# Reshaping a nanobody against a glycogen debranching enzyme domain

Our target was a glycogen debranching enzyme bacterial and archaeal type N-terminal domain-containing protein, from bacteria: MSINFGREICGDHTKAEEYEWLVTNGIGGYASGTLSGMLTRRYHGLLVGALKPPLERSLLLSKLDETVKYRDKYYPIHTNRWEDGTIEPSGYQNIESFTLEGTIPKWSFACADALLQKRIWMQHGQNTTYIQYALERGSSPIKLSIKALVNYRDYHGNTIDLSGNKSKL

Our starting nanobody was: QVQLQESGGGLVQPGGSLRLSCAASGFTLSHAIMSWVRQAPGEGREWVSSIASIGNIPYYADSVKGRFTIARDNVKNTLYLLMDSLKSDDTAVYYCARGGPNGIADSWGQGTQVTVSS

A model of the two together, with the target as the first chain:
């Protein structure tokens, strides 16, 4: 049975933040998050390294905050919740669909007539996460702006909050 | 409020089978990433298996691949580990956890003992 979440699920932040995806490198390293891209669990991240004694740093990349510029308009494709409960930006509203290609999560973001796809997978056997953006449809070029959010967590389970943005956690 | 309760452990002969259960409460199990982790006496915790929320995609450590099956029953809100072809090396306390394959989890059960006596 194939997985295909449309706007009914993806466009509802309450539902989209509850469904979790997971990819692994086969040796205990992983990436995981929600449909909406909001981080809702302590264990979410885009690059969580395999733990092996002696300690390796486990959480190396928490999140990417992406914004598409297309024909002089801006379309966030990421979602954050602030401490006051506000959802800003509401990038989940631009998710047209989510599906799995085999085990690979793929988002399709609609930005006017442009369709931008995002896929995430890991290098087997290595602590490497690939994040691919592909423009599948559109009549003009896009500009993709990406902000990387990092967090440090040592082998002993200590967590250091994301630098410069406490409300995203 | 989140609680995980393992059961189904016991003593089994090599080559035997067991089914472990993990009853979950306080959250919808099918929405979260769930893992089994084991710990033999005097050893560190070893990841056994995880199941993704989306797609129900199972993942296994090499040491158990082909012998163990992770599954869940969304109606009963229960996670399972079906263990076949058990070896003495599988003797451990098995923990159910909400979290990733590297043993980072936000919730753990109390564990259930599996003993494979040769």
């Amino acid at each position: 049975m194939s997985i295909n979440f449309g706007r009914e699920i993806c466009g509802d932040h309450t539902k989209a933040e509850e469904y979790e995806w997971l990819v692994t490198n086969g040796i205990g390293g992983y990436a995981s998050g929600t449909l909406s891209g909001m981080l809702t669990r302590r264990y979410h991240g885009l690059l969580v390294g395999a733990l092996k004694p002696p300690l390796e740093r486990s959480l190396l990349l928490s999140k990417l905050d992406e914004t598409v510029k297309y024909r002089d308009k801006y379309y966030p494709i990421h979602t954050n919740r602030w401490e006051d409960g506000t959802i800003e930006p509401s990038g989940y509203q631009n998710i047209e669909s989510f599906t799995l290609e085999g085990t690979i999560p793929k988002w399709s973001f609609a930005c006017a007539d442009a369709l931008l796809q995002k896929r995430i997978w890991m290098q087997h056997g290595q602590n490497t996460t690939y994040i691919q953006y592909a423009l599948e449809r559109g009549s003009s070029p896009i500009k993709l702006s990406i902000k990387a959010l990092v967090n440090y967590r040592d082998y002993h389970g200590n967590t250091i909050d994301l630098s410069g943005n406490k409300s995203k956690l | 409020q989140v609680q995980l309760q393992e059961s189904g452990g016991g003593l089994v002969q090599p080559g035997g089978s067991l089914r472990l259960s993990c009853a979950a409460s306080g959250f919808t199990l099918s929405h979260a990433i769930m893992s089994w982790v084991r710990q033999a006496p005097g050893e560190g915790r070893e990841w056994v298996s995880s199941i993704a929320s989306i797609g129900n995609i199972p993942y296994y450590a090499d040491s158990v691949k082909g012998r163990f099956t992770i599954a869940r029953d969304n109606v009963k809100n229960t996670l399972y580990l079906l263990m076949d072809s058990l070896k003495s090396d599988d003797t451990a306390v098995y923990y159910c956890a909400r979290g990733g394959p590297n043993g980072i989890a936000d919730s753990w059960g109390q564990g259930t003992q599996v003993t494979v006596s040769s």

Let's begin with the site. The nanobody's CDR1 and CDR2 met the target around E18 to L22, with binder I54 among hydrophobic side chains, including target W21 and F98. CDR3 lay across target Y30 and Y43, near R41. I'll number residues sequentially along each chain, without an antibody scheme. All structures and binding effects here were computed, not measured.

## 1. Positions 53 and 104

We start with S to W at position 53 and I to N at position 104. The predicted interaction was essentially unaffected. Binder W53 reached target Y19 but gave up a hydrogen bond to the E20 backbone, and binder I33 also lost its bond to E20. The new N104 bonded to target Y30, perhaps compensating. The starting design remained the parent.

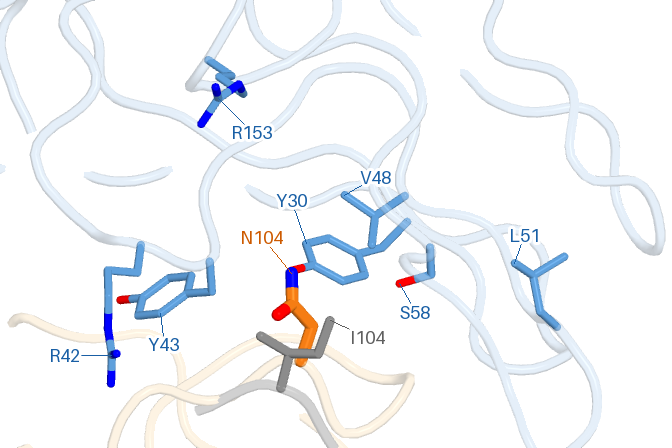
I to N at position 104, with the old side chain gray, the new one orange, and target residues including Y30, Y43 and V48 blue. In every panel, a dashed line is a polar contact in that particular model; the text goes by what most predictions agree on, which may be fewer bonds.

## 2. Positions 53 and 100

For S to N at position 53 with G to K at position 100, predicted binding was far lower. This mutant could not be placed reliably, so we have no contacts to explain why. The parent's G100 had grazed target Y30 and Y43, where a long, charged lysine may have fitted poorly.

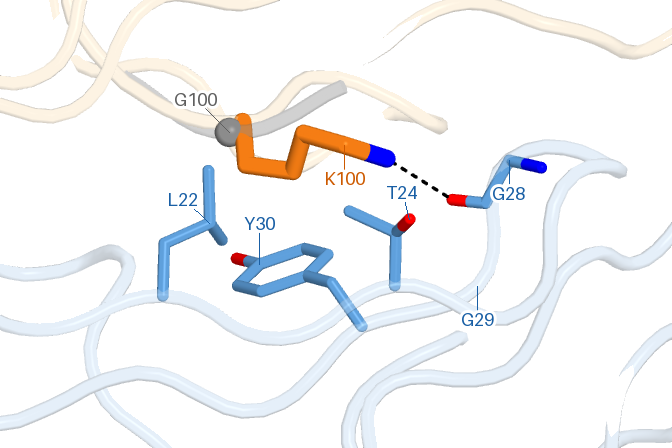
G to K at position 100, with target L22, T24 and Y30.

## 3. Positions 33 and 100

There was reason to expect that I to Y at position 33 with G to F at position 100 made binding much weaker. Again, no trustworthy complex emerged. The parent's I33 had rested against target E20, L22 and Y43, and two added rings may have crowded that region.

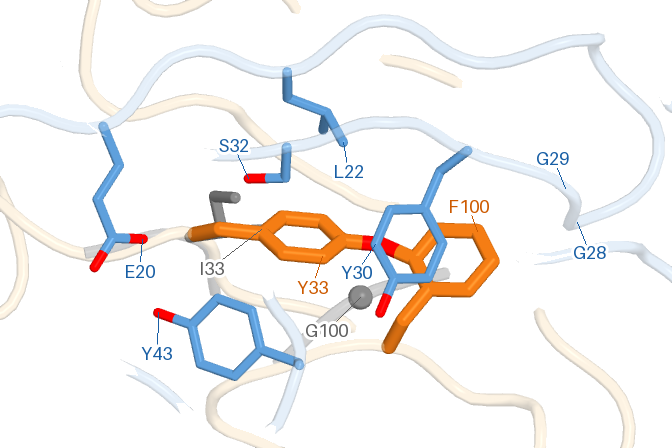
I to Y at position 33 and G to F at position 100, with target E20, L22, Y30 and Y43.

## 4. Positions 100 and 101

As far as modelled binding went, G to A at position 100 with P to F at position 101 was roughly neutral. Alanine settled against target Y30, while phenylalanine traded target L22 for T24 and G29. Apparently there was room for a methyl group at position 100, but the parent stayed.

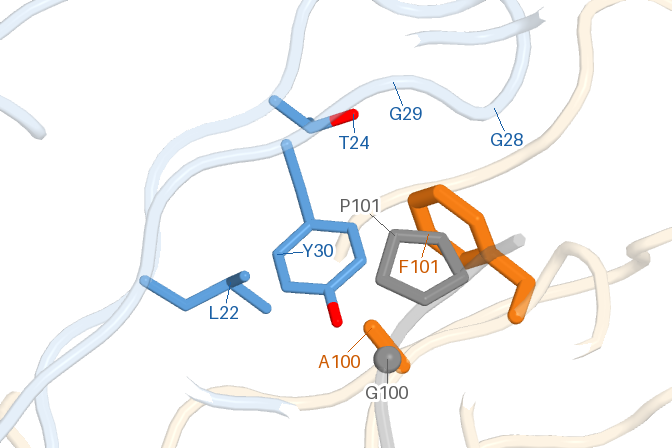
G to A at position 100 and P to F at position 101, with target L22, T24 and Y30.

## 5. Positions 31 and 32

H to K at position 31 with A to S at position 32 was predicted to be beneficial relative to the parent. In CDR1, histidine had hydrogen-bonded to target E18 and touched Y19. Lysine, more reliably positive, formed a salt bridge with E18 instead. Serine made only glancing contacts, so the charge pair is the plausible explanation, although neither mutation was tested alone. This mutant became the parent.

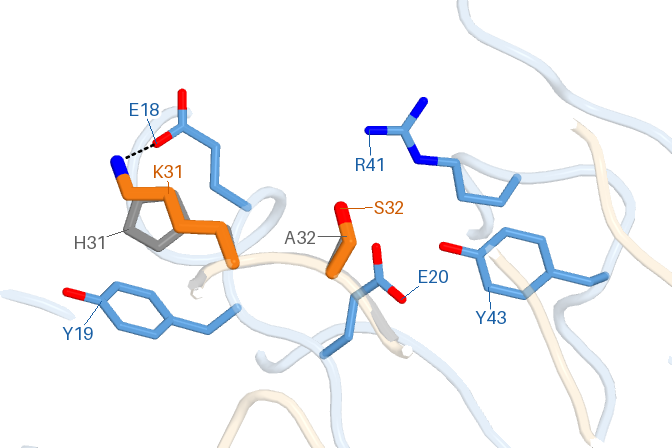
H to K at position 31 and A to S at position 32, with target E18, Y19 and R41.

## 6. Positions 102 and 106

Had N to R at position 102 and D to N at position 106 been adopted, the target would have been held more weakly, according to the prediction. Arginine replaced hydrogen bonds to the backbone of target G28 and G49 with one to L51. Binder N106 largely withdrew from target R42 and Y43. Removing a negative charge beside R42 may have hurt.

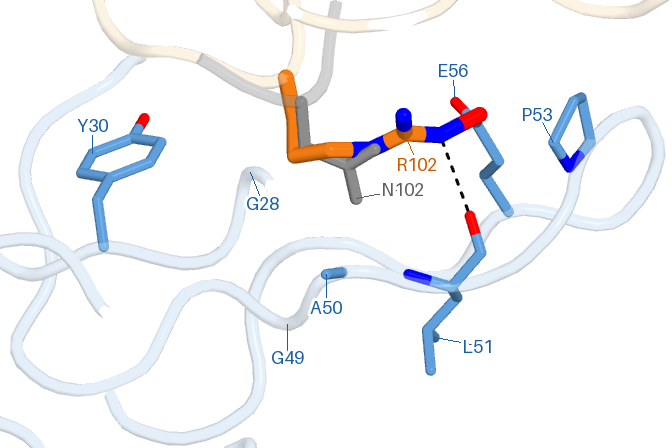
N to R at position 102, with target G28, G49, L51 and E56.

## 7. Positions 32 and 102

With S to Y at position 32 and N to M at position 102, the computed interaction hardly changed. Tyrosine hydrogen-bonded to target R41, while methionine surrendered asparagine's hydrogen bonds and leaned on target G28 and L55. Gains and losses may have cancelled, and neither mutation was kept.

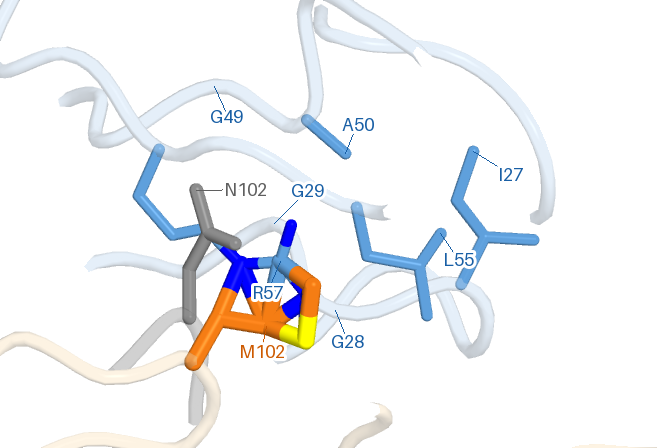
N to M at position 102, with target G28, G49 and L55.

## 8. Positions 102 and 104

For N to G at position 102 with I to L at position 104, predicted binding was about steady. Glycine lost the bond to target G49 but kept the one to G28, which needed only backbone atoms. Leucine retained target Y43 and added V48, possibly offsetting that loss. The parent was unchanged.

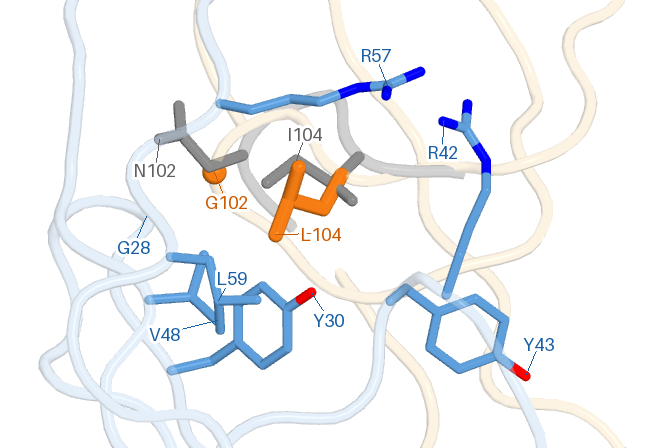
N to G at position 102 and I to L at position 104, with target G28, Y43 and V48.

## 9. Positions 99 and 102

G to L at position 99 with N to L at position 102 gave us reason to expect much weaker binding. The mutant's placement was too uncertain to read contacts from. The parent's G99 had skimmed target Y43, so leucine might have crowded that ring or distorted CDR3, but that is conjecture.

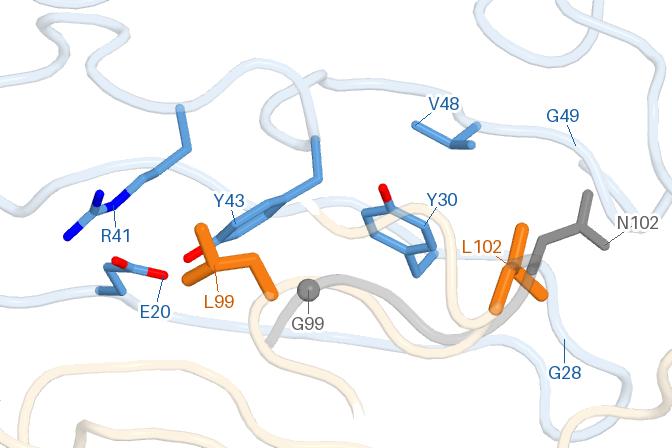
G to L at position 99 and N to L at position 102, laid onto the parent's pose, with target G28, Y43 and G49.

## 10. Positions 32 and 106

As far as predicted binding went, S to K at position 32 with D to N at position 106 was detrimental. Lysine put a positive charge near target R41, and asparagine lost contact with target R42. Notice the echo of mutant 6: both made the binder more positive near these arginines, which probably disfavored binding.

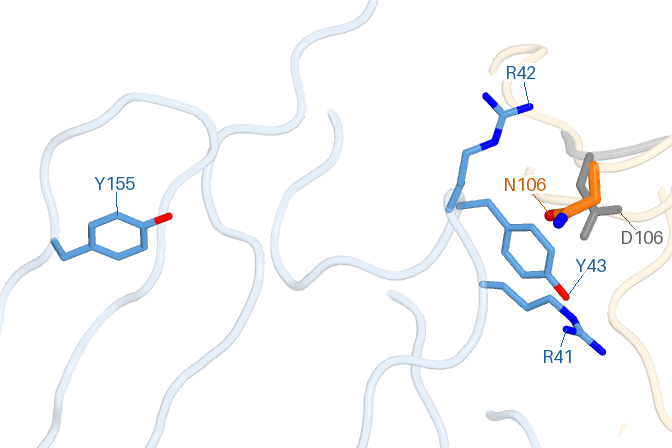
D to N at position 106, with target R41, R42 and Y43.

## 11. Positions 33 and 100

I to A at position 33 with G to Y at position 100 was computed to be strongly detrimental relative to the parent. Alanine kept its backbone bond to target E20 but no longer reached L22 or Y43. Tyrosine found target L22, T24 and Y30, yet neighboring binder P101 lost target G28 and Y30. The ring may have made its contacts by displacing the loop.

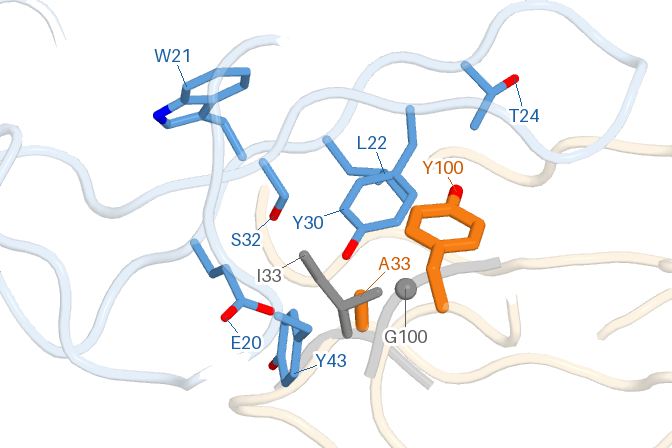
I to A at position 33 and G to Y at position 100, with target E20, L22, Y30 and Y43.

## 12. Positions 53 and 54

With S to A at position 53 and I to V at position 54, the target was expected to be held more tightly. The contacts don't really explain this one. Alanine stayed against target E20, and valine preserved the backbone bond to E20 and most of the hydrophobic cluster, losing target I3. Perhaps smaller side chains let CDR2 sit more comfortably. This became the new parent.

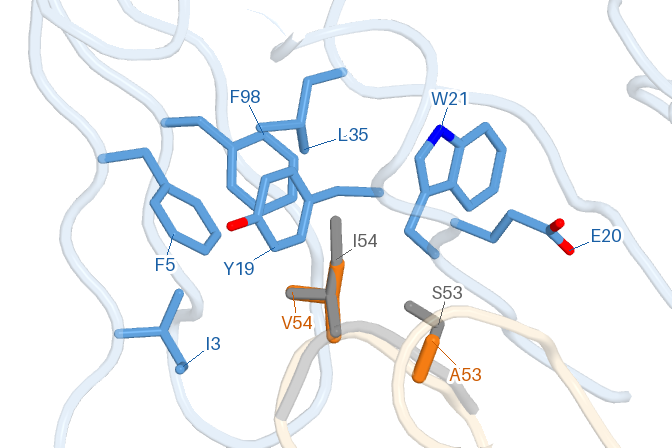
S to A at position 53 and I to V at position 54, with target Y19, E20, W21 and F98.

## 13. Positions 57 and 102

With I to S at position 57 and N to M at position 102, the modelled interaction suffered. Isoleucine in CDR2 had covered target L100 and T103, which the small, polar serine scarcely reached. Methionine lay against target G28. Since mutant 7 had tolerated that methionine, I suspect the lost cover at position 57, though the backgrounds differed.

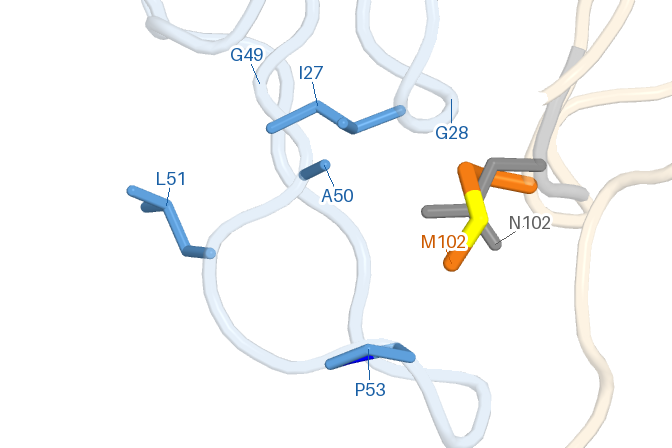
N to M at position 102, with target G28, G49 and L51.

## 14. Positions 100 and 102

For G to L at position 100 with N to L at position 102, computed binding was lower. Binder L100 touched target L22, Y30 and Y43, and binder L102 reached target R57. However, binder I33 lost target Y43, and binder P101 left target L22 and G28 for R57. Once more, bulk at position 100 may have unsettled its neighbors.

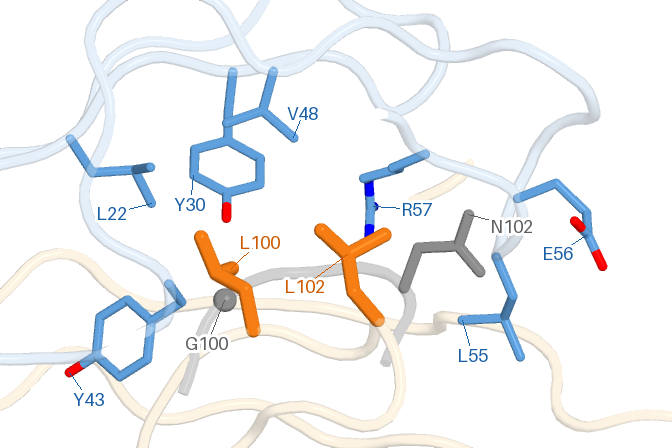
G to L at position 100 and N to L at position 102, with the parent laid onto the new pose beside target L22, Y30, Y43 and R57.

## 15. Positions 103 and 104

There was reason to expect that G to D at position 103 with I to L at position 104 made binding much stronger. Glycine had made no consistent contact, whereas aspartate hydrogen-bonded to target S58. Leucine extended beyond target Y43 to V48, S58 and L59. The backbones of binder residues 103 to 105 all bonded to target R42, whose charge probably also suited the aspartate. Leucine had appeared without a net gain in mutant 8, suggesting that aspartate or the combination mattered. Both mutations were kept.

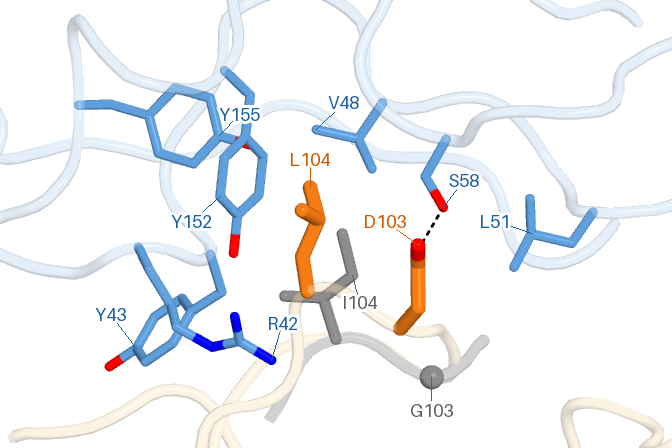
G to D at position 103 and I to L at position 104, with target R42, Y43, V48 and S58.

## What this target wants

The best design was mutant 15, which also carried the mutations from mutants 5 and 12 and was predicted to bind far better than the start, with a confidently modelled interface.

Its sequence was: QVQLQESGGGLVQPGGSLRLSCAASGFTLSKSIMSWVRQAPGEGREWVSSIAAVGNIPYYADSVKGRFTIARDNVKNTLYLLMDSLKSDDTAVYYCARGGPNDLADSWGQGTQVTVSS

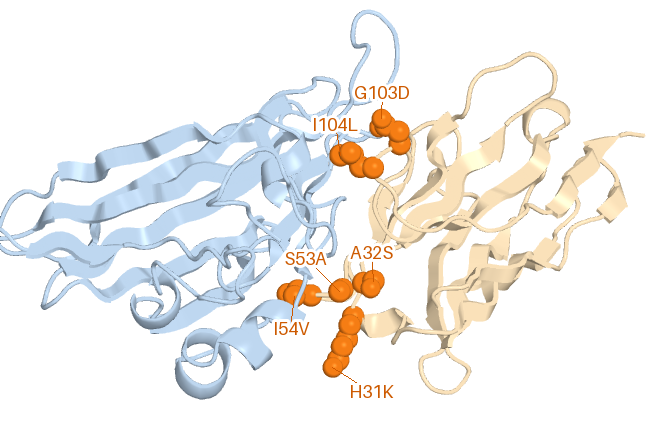
The final complex, with the target pale blue, the binder pale orange, and side chains that differ from the start as orange spheres.

So what did the predictions favor? In CDR1, they favored a positive residue at 31 facing target E18 and a medium-sized hydrophobic one at 33. In CDR2, they favored a small residue at 53 and branched hydrophobic ones at 54 and 57, with the backbone bond from 54 to target E20 intact. Binder Y59 bonded to the backbone of target L22 but was never varied. In CDR3, they favored aspartate at 103 with leucine at 104, backbone bonds to target R42, and keeping the acid at 106.

They argued against bulk at binder positions 99 and 100, trimming 33 or 57, and adding positive charge near target R41 and R42. Every mutation came with a partner, so each of these single-position lessons remains an inference.